Engineer: A loop proline, ringed by binder side chains, marks this site on antibiotic biosynthesis monooxygenase.

The target sequence is: MSSLKTTTAALATTLALGAGAILNGTEVHAAEPVETAAKVGLWVVLDAKSGKEEEVAKFLLGGRSVVEAEPGTTTWYAVRLSKTQFAIFDTFPNEAGRTAHLEGKVAAALMAKAPDMLQRPPSIEKIDVLAVKLSPSK

The starting nanobody is: QLQLVESGGGLVQAGGSMRLSCAASGSSNILYDGWHRQAPGKQRELVAAIQFKVTFYDDSVKGRFTISRDNTKNTVYLQMNSLKVEDTAVYYCARLKLSISNEVYWGQGTQVTVSS

This is the structural model for those sequences.
């Protein structure tokens, strides 16, 4: 009964993609899960000027809606580290997505406002993403 | 490897002007060009920077100093006008390449002395 082994392997691969199908020899590529499409990232640190801390927070809150228009940005987190220090952690499937974000509207808006609200230019680092875990939505 | 050569420092009277130059021997994915200074007994501080074509200035030099970049010469300038005795310091140029382990390249420094 060698036929039992082949059916198990084929079903696991095809069904894991969910939205994908193979029809008449044509492959349909499903979108990758976030966990596999978040390979590289940026770590950005923002040091607010005295009296500008809430302006930075408000700017970051508004950035989410703009970044949602970036198909090459997989995840985007804006965080507060202390009273005066904030960070952005974002991820991309590849260097092309990271470059597009750096040249995008959120990055341009940040740089335009930075001299007025930050003590120094944003600290920007390229990073590799080693592991990702996201819980399913309810 | 990126090499930075500073020039233009020296002695100048208060109220005078001076231009510093920082020539780099290479090109790559440059994030940041900056001038920092360190006065005796003090920590090194940012004076002026260019990041993604946006300029930054320390409040103490705003309106008096101008940073600029000539991409054809791969050179960054600091034009210093209306110099004050408190501008006396060693001035360092710095360049930062955007990479996985961001590398900051520093020049060796040039002395600027402002006499009253």
């Amino acid at each position: 009964m060698s036929s039992l082994k082949t059916t198990t392997a084929a079903l696991a691969t095809t069904l894991a993609l969910g939205a994908g199908a193979i029809l008449n020899g044509t492959e349909v590529h499903a979108a990758e899960p976030v966990e596999t499409a978040a390979k590289v990232g940026l770590w950005v640190v923002l040091d607010a000027k005295s009296g500008k801390e809430e302006e930075v927070a408000k700017f970051l809150l508004g950035g989410r809606s703009v970044v949602e228009a970036e198909p090459g940005t997989t995840t985007w987190y804006a965080v507060r580290l202390s009273k005066t220090q904030f960070a952005i952690f974002d991820t991309f499937p590849n260097e092309a997505g990271r470059t597009a974000h750096l040249e995008g509207k959120v990055a341009a808006a940040l740089m335009a406002k930075a001299p007025d609200m930050l003590q120094r230019p944003p600290s920007i680092e390229k990073i590799d993403v080693l592991a990702v875990k996201l819980s399913p939505s309810k | 490897q990126l090499q930075l050569v500073e020039s233009g420092g020296g002695l100048v009277q208060a109220g005078g002007s001076m231009r510093l130059s920082c020539a780099a021997s290479g090109s790559s994915n440059i994030l940041y060009d900056g001038w920092h200074r360190q006065a005796p007994g003090k920590q090194r501080e940012l004076v002026a920077a260019i990041q993604f074509k946006v300029t930054f200035y320390d409040d103490s030099v705003k309106g008096r100093f101008t940073i600029s970049r000539d991409n054809t010469k791969n050179t960054v300038y600091l034009q210093m006008n209306s110099l004050k005795v408190e501008d006396t310091a060693v001035y360092y140029c710095a360049r930062l390449k955007l990479s996985i382990s961001n590398e900051v390249y520093w020049g060796q420094g040039t002395q600027v002395t402002v006499s009253s």

Analyst: That is target Pro121, numbering each chain sequentially rather than by an antibody scheme. The site also includes helical Met111, Ala114 and Pro115, and a strand from Ile124 to Asp128. All structures and binding changes here are computed, and none is confirmed by measurement.

Engineer: Each design alters the template, meaning the best binder so far. In CDR2, Phe56 rests against target Met111, Ala114, Pro115, Arg120 and Pro121. How is Phe56Val categorised?

Analyst: As strongly affinity-reducing, by prediction. No reliable binding pose emerges. Valine is probably too short to span the largely nonpolar surface that the ring covers.

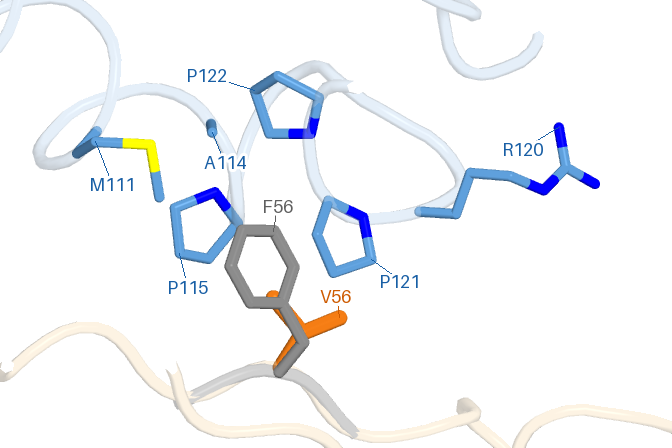
Phe56Val is overlaid on the template pose, with the old side chain gray, the new one orange and target residues, including Met111, Pro115 and Pro121, blue. Dashes in these pictures mark polar contacts in a single prediction; the text follows the consensus of the predictions, so the two can differ.

Engineer: Asn29 in CDR1 has no steady contact, while Leu98 in CDR3 lies along target Ile124, Glu125 and Lys126. Does Asn29Asp with Leu98Asp bind less well than the template?

Analyst: Yes, far less well in the prediction, and its placement is uncertain. Putting a negative charge beside target Ile124 and Glu125 is a plausible cost, though neither substitution is isolated.

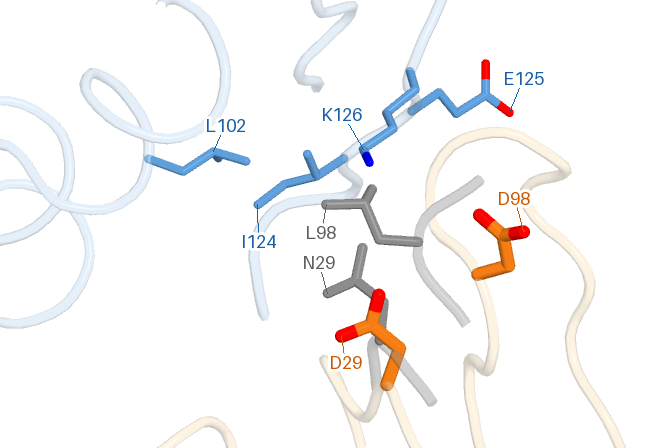
Leu98Asp and Asn29Asp are overlaid on the template pose, with target Ile124, Glu125 and Lys126.

Engineer: Gln51 in CDR2 touches target Met111 and Pro121 and hydrogen-bonds to the Pro122 backbone. Does Gln51Ile, together with Phe56Val, make a better or worse binder?

Analyst: A much worse predicted binder, without a dependable pose. Phe56Val already does that alone, so the isoleucine's effect cannot be read.

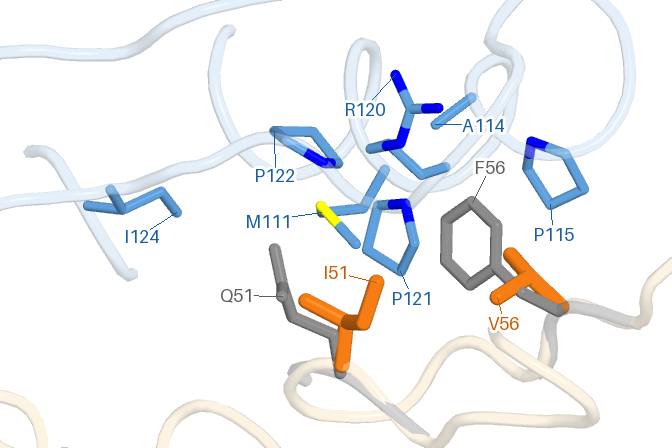
Phe56Val and Gln51Ile are overlaid on the template pose, with target Met111, Pro121 and Pro122.

Engineer: Ile100 in CDR3 leans on target Lys126 and Ile127. Will Ile100Lys let the binder engage more strongly?

Analyst: Yes, more strongly, as modelled. The lysine reaches target Asp128 and forms a salt bridge, which likely explains the gain. This design becomes the template.

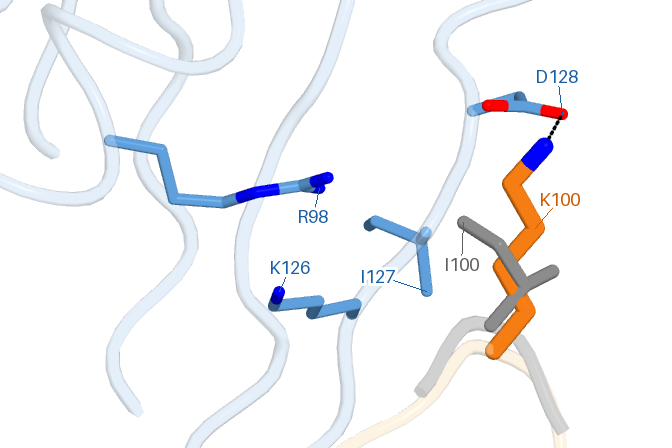
Ile100Lys is shown with target Arg98, Lys126, Ile127 and Asp128.

Engineer: Phe56 still covers the target's helix and loop, and Leu98 now touches target Ile124 and Lys126. Would Phe56Gly with Leu98Ala strengthen the grip?

Analyst: No, the predicted grip weakens greatly, and no pose is trustworthy. Both substitutions remove nonpolar bulk, presumably leaving too little to shield either patch from water.

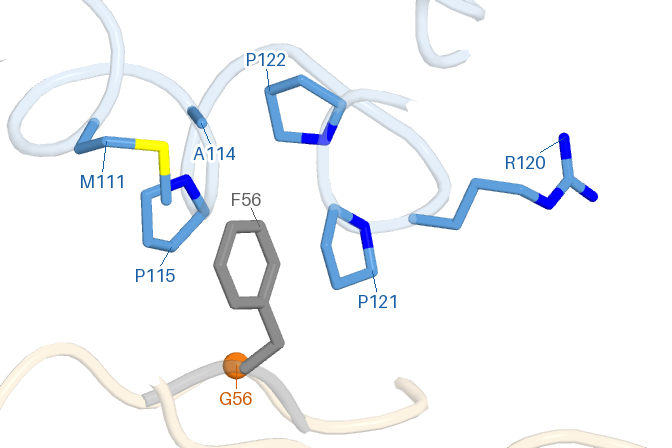
Phe56Gly is overlaid on the template pose, with target Met111, Ala114, Pro115 and Pro121.

Engineer: Starting from those same contacts, how does Phe56Met with Leu98Phe fare?

Analyst: It is predicted to fare far worse, with no clear placement. Both replacements are hydrophobic, so shape seems to matter too, at one position or both. Methionine lacks a flat ring, and phenylalanine is bulkier than leucine.

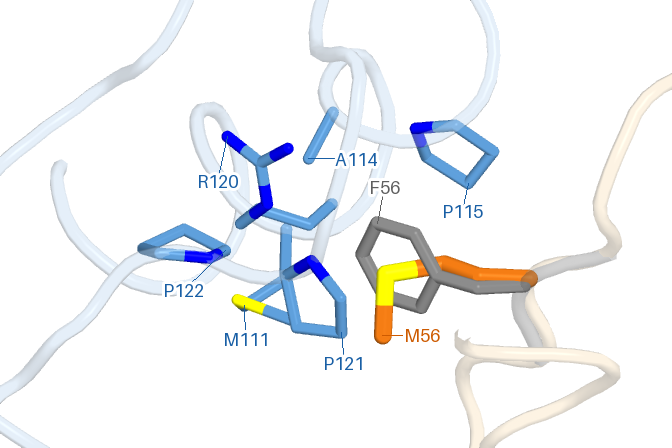
Phe56Met is overlaid on the template pose, with target Met111, Pro115 and Pro121.

Engineer: In CDR3, Ser101 grazes target Glu125, and Glu103 has no lasting contact. What category fits Ser101Gly with Glu103Thr?

Analyst: Affinity-enhancing, as computed. Gly101 only brushes target Glu125 and Lys126, and Thr103 finds no steady partner, so contacts explain little. A freer loop backbone or less negative charge might help. Both substitutions join Lys100 in the template.

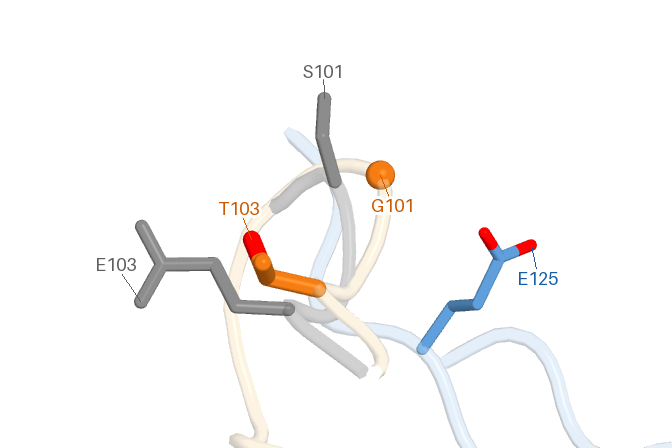
Ser101Gly and Glu103Thr are shown with target Glu125.

Engineer: Phe52 in CDR2 sits against target Met111 and Ile124. Asn102 in CDR3 touches target Glu125 and hydrogen-bonds to the Ile124 backbone. Does Phe52Val with Asn102Met bind less well?

Analyst: Yes, it is expected to bind much less well, and its pose is unresolved. Valine offers less surface, and methionine cannot reproduce an amide's hydrogen bonding. Either could be responsible.

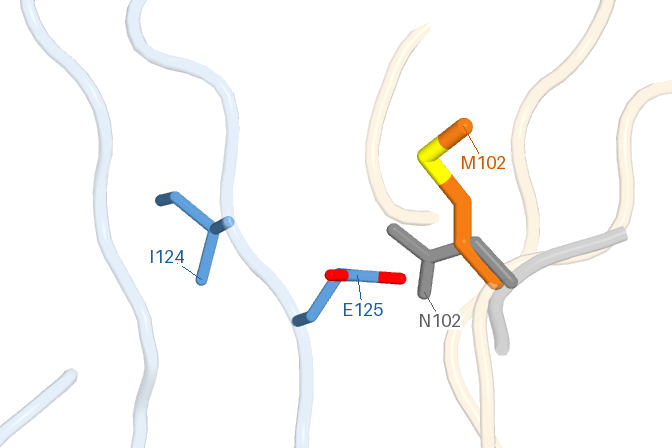
Asn102Met is overlaid on the template pose, with target Ile124 and Glu125.

Engineer: Tyr32 in CDR1 touches target Pro121, while Lys100 lies against target Lys126 and pairs with Asp128. Does Tyr32Glu with Lys100Ile give a better or worse binder?

Analyst: A better binder, by prediction. Glu32 still touches target Pro121, and Ile100 returns to target Lys126 and Ile127, giving up the salt bridge. The binder's framework Leu46 now meets Pro121 too, and Phe56 extends to target Pro122. Closer seating on that loop may outweigh the lost bridge, though neither substitution appears alone on this template. Both carry forward.

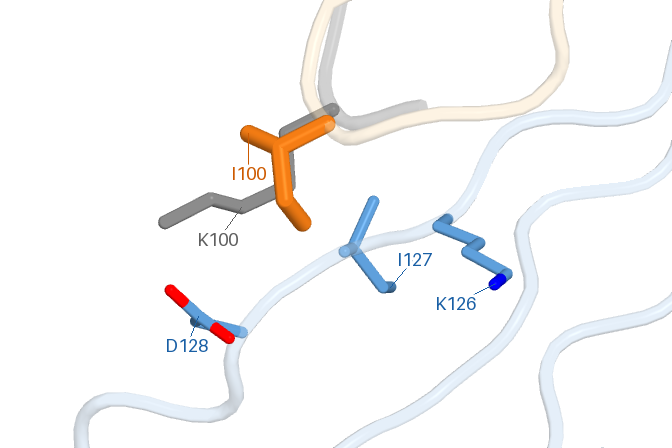
Lys100Ile is shown with target Lys126, Ile127 and Asp128.

Engineer: Gln51 retains its packing and its bond to target Pro122, and Leu98 spans target Ile124 to Lys126. Will Gln51Pro with Leu98His engage more strongly?

Analyst: No, far less strongly in the model, with no credible pose. Proline removes the amide and constrains the backbone, while histidine brings polarity to a nonpolar contact. Both may contribute.

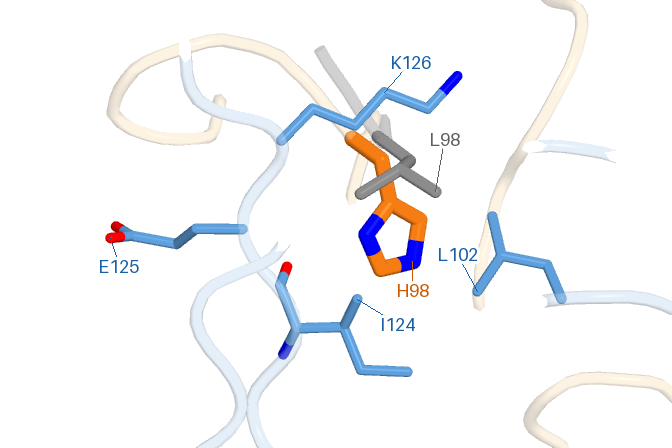
Leu98His is shown with target Leu102, Ile124, Glu125 and Lys126.

Engineer: Phe56 covers the target's helix and Arg120 through Pro122, and binder Asn102 still bonds to target Ile124. Would Phe56His with Asn102His tighten the grip?

Analyst: No, the computed grip is much weaker, and the binder cannot be placed reliably. Histidine may be too small and polar to replace phenylalanine, or poorly shaped for the asparagine's hydrogen bond.

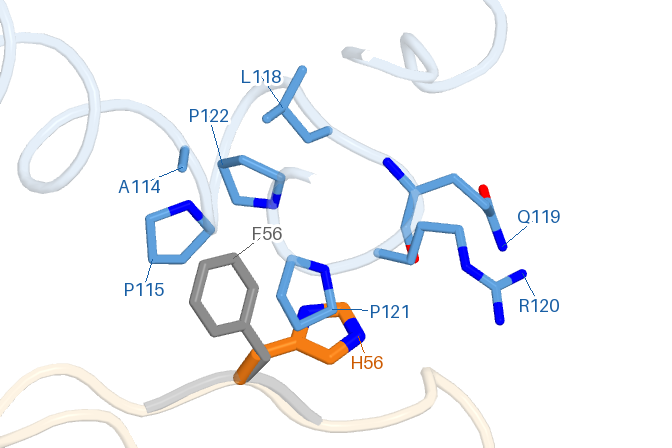
Phe56His is overlaid on the template pose, with target Ala114, Pro115, Arg120 and Pro121.

Engineer: How does Gln51Val fare alone, given the glutamine's contacts with target Met111, Pro121 and the Pro122 backbone?

Analyst: Far worse, by prediction. Valine still touches target Met111 and Pro121, but the hydrogen bond disappears, and binder Glu32 loses contact with Pro121. This suggests that packing alone is insufficient here, and that the amide helps position the binder on the loop.

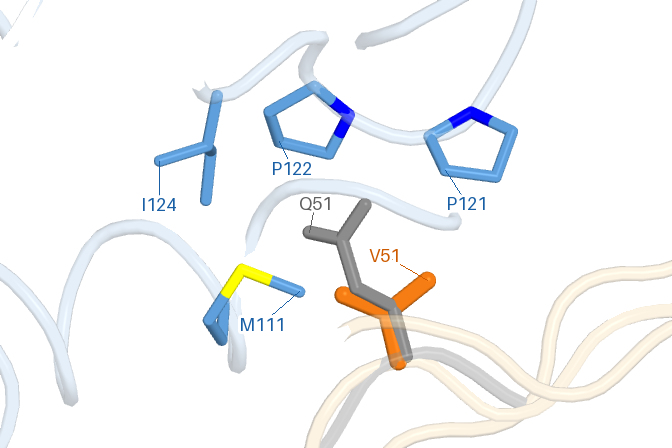
Gln51Val is shown with target Met111, Pro121, Pro122 and Ile124.

Engineer: Ser99 in CDR3 now just skims target Lys126, and Ile100 contacts target Lys126 and Ile127. How is Ser99Tyr with Ile100Phe categorised?

Analyst: As sharply affinity-reducing in the model. Tyr99 still hardly reaches target Lys126, while Phe100 shifts to target Ile127 and Asp128. The rings may fit poorly along the strand, but these contacts do not explain so large a drop.

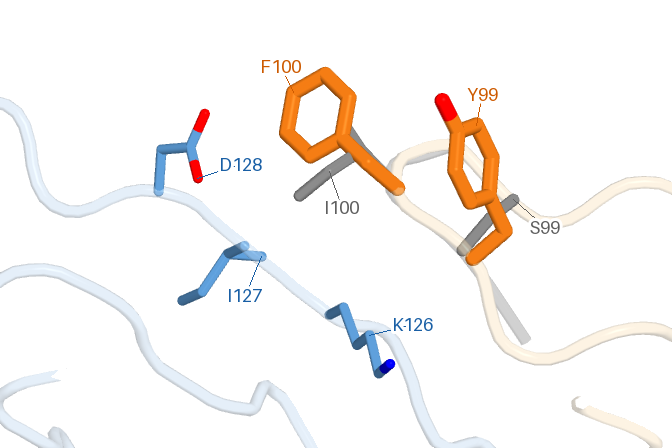
Ile100Phe and Ser99Tyr are shown with target Lys126, Ile127 and Asp128.

Engineer: Neither Lys53 in CDR2 nor Leu96 in CDR3 touches the target consistently. Does Lys53Gly with Leu96Ile bind less well?

Analyst: No, it is predicted to bind better, and both substitutions enter the template. Neither new residue makes steady contact, while binder Phe52 leaves target Ile124 and binder Asn102 leaves target Glu125. The contacts do not account for the gain, which might reflect a change in loop shape.

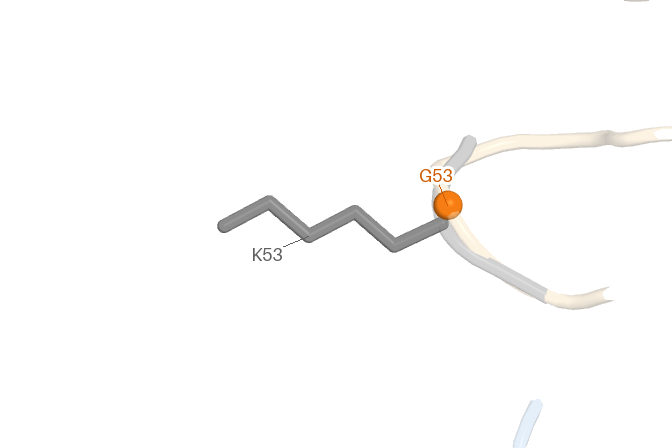
Lys53Gly is shown with no target residue near enough to draw.

Engineer: With Phe56 on the target's helix and loop, and Ser99 grazing target Lys126, does Phe56Met with Ser99Ala make a better or worse binder?

Analyst: A far worse one, as predicted, lacking a convincing pose. Losing the phenyl ring would fit the other designs altered at position 56, but a cost from Ser99Ala cannot be excluded.

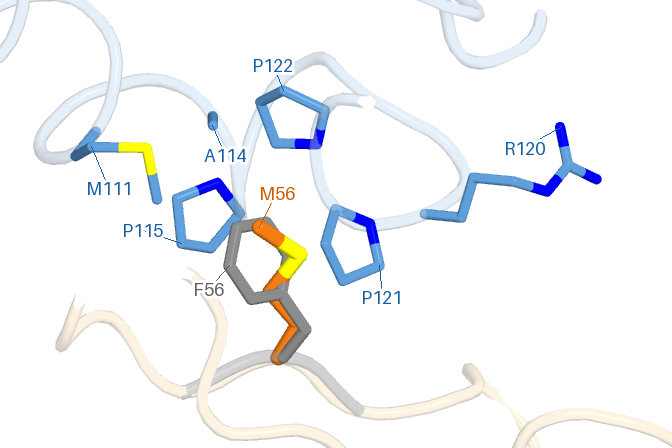
Phe56Met is overlaid on the template pose, with target Met111, Pro115, Pro121 and Pro122.

Engineer: Which design ranks highest overall?

Analyst: The one carrying Tyr32Glu, Lys53Gly, Leu96Ile, Ser101Gly and Glu103Thr, with position 100 back at isoleucine. It is predicted to bind far better than the start, with a confidently modelled interface.

Its sequence is: QLQLVESGGGLVQAGGSMRLSCAASGSSNILEDGWHRQAPGKQRELVAAIQFGVTFYDDSVKGRFTISRDNTKNTVYLQMNSLKVEDTAVYYCARIKLSIGNTVYWGQGTQVTVSS

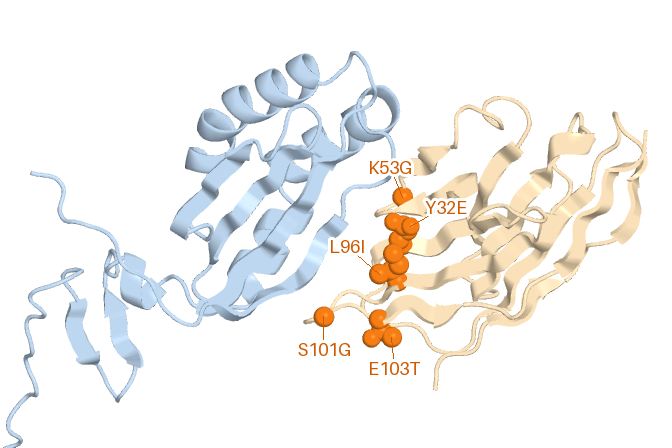
The whole final complex shows the target in pale blue, the binder in pale orange and side chains differing from the start as orange spheres.

Engineer: What does this target want from a binder?

Analyst: The predictions favor nonpolar cover over target Met111, Pro115 and Pro121, combined with hydrogen bonds to the target backbone. Single substitutions give the clearest support for a broad aromatic ring at binder position 56 and a hydrogen-bonding glutamine at 51. Binder Glu32, Leu46, Phe52 and Val54 complete that patch.

Along the target strand, they favor keeping binder Leu98 for aliphatic packing and Asn102 for its hydrogen bond, although that evidence comes from paired substitutions. Binder position 100 accommodates isoleucine or a lysine that reaches target Asp128. Glycines at 53 and 101, where contact is slight or absent, each belong to a favorable pair.

They disfavor valine at binder position 51 or 56, every tested pair that replaces Phe56, Leu98 or Asn102, and aromatic rings at 99 and 100 together.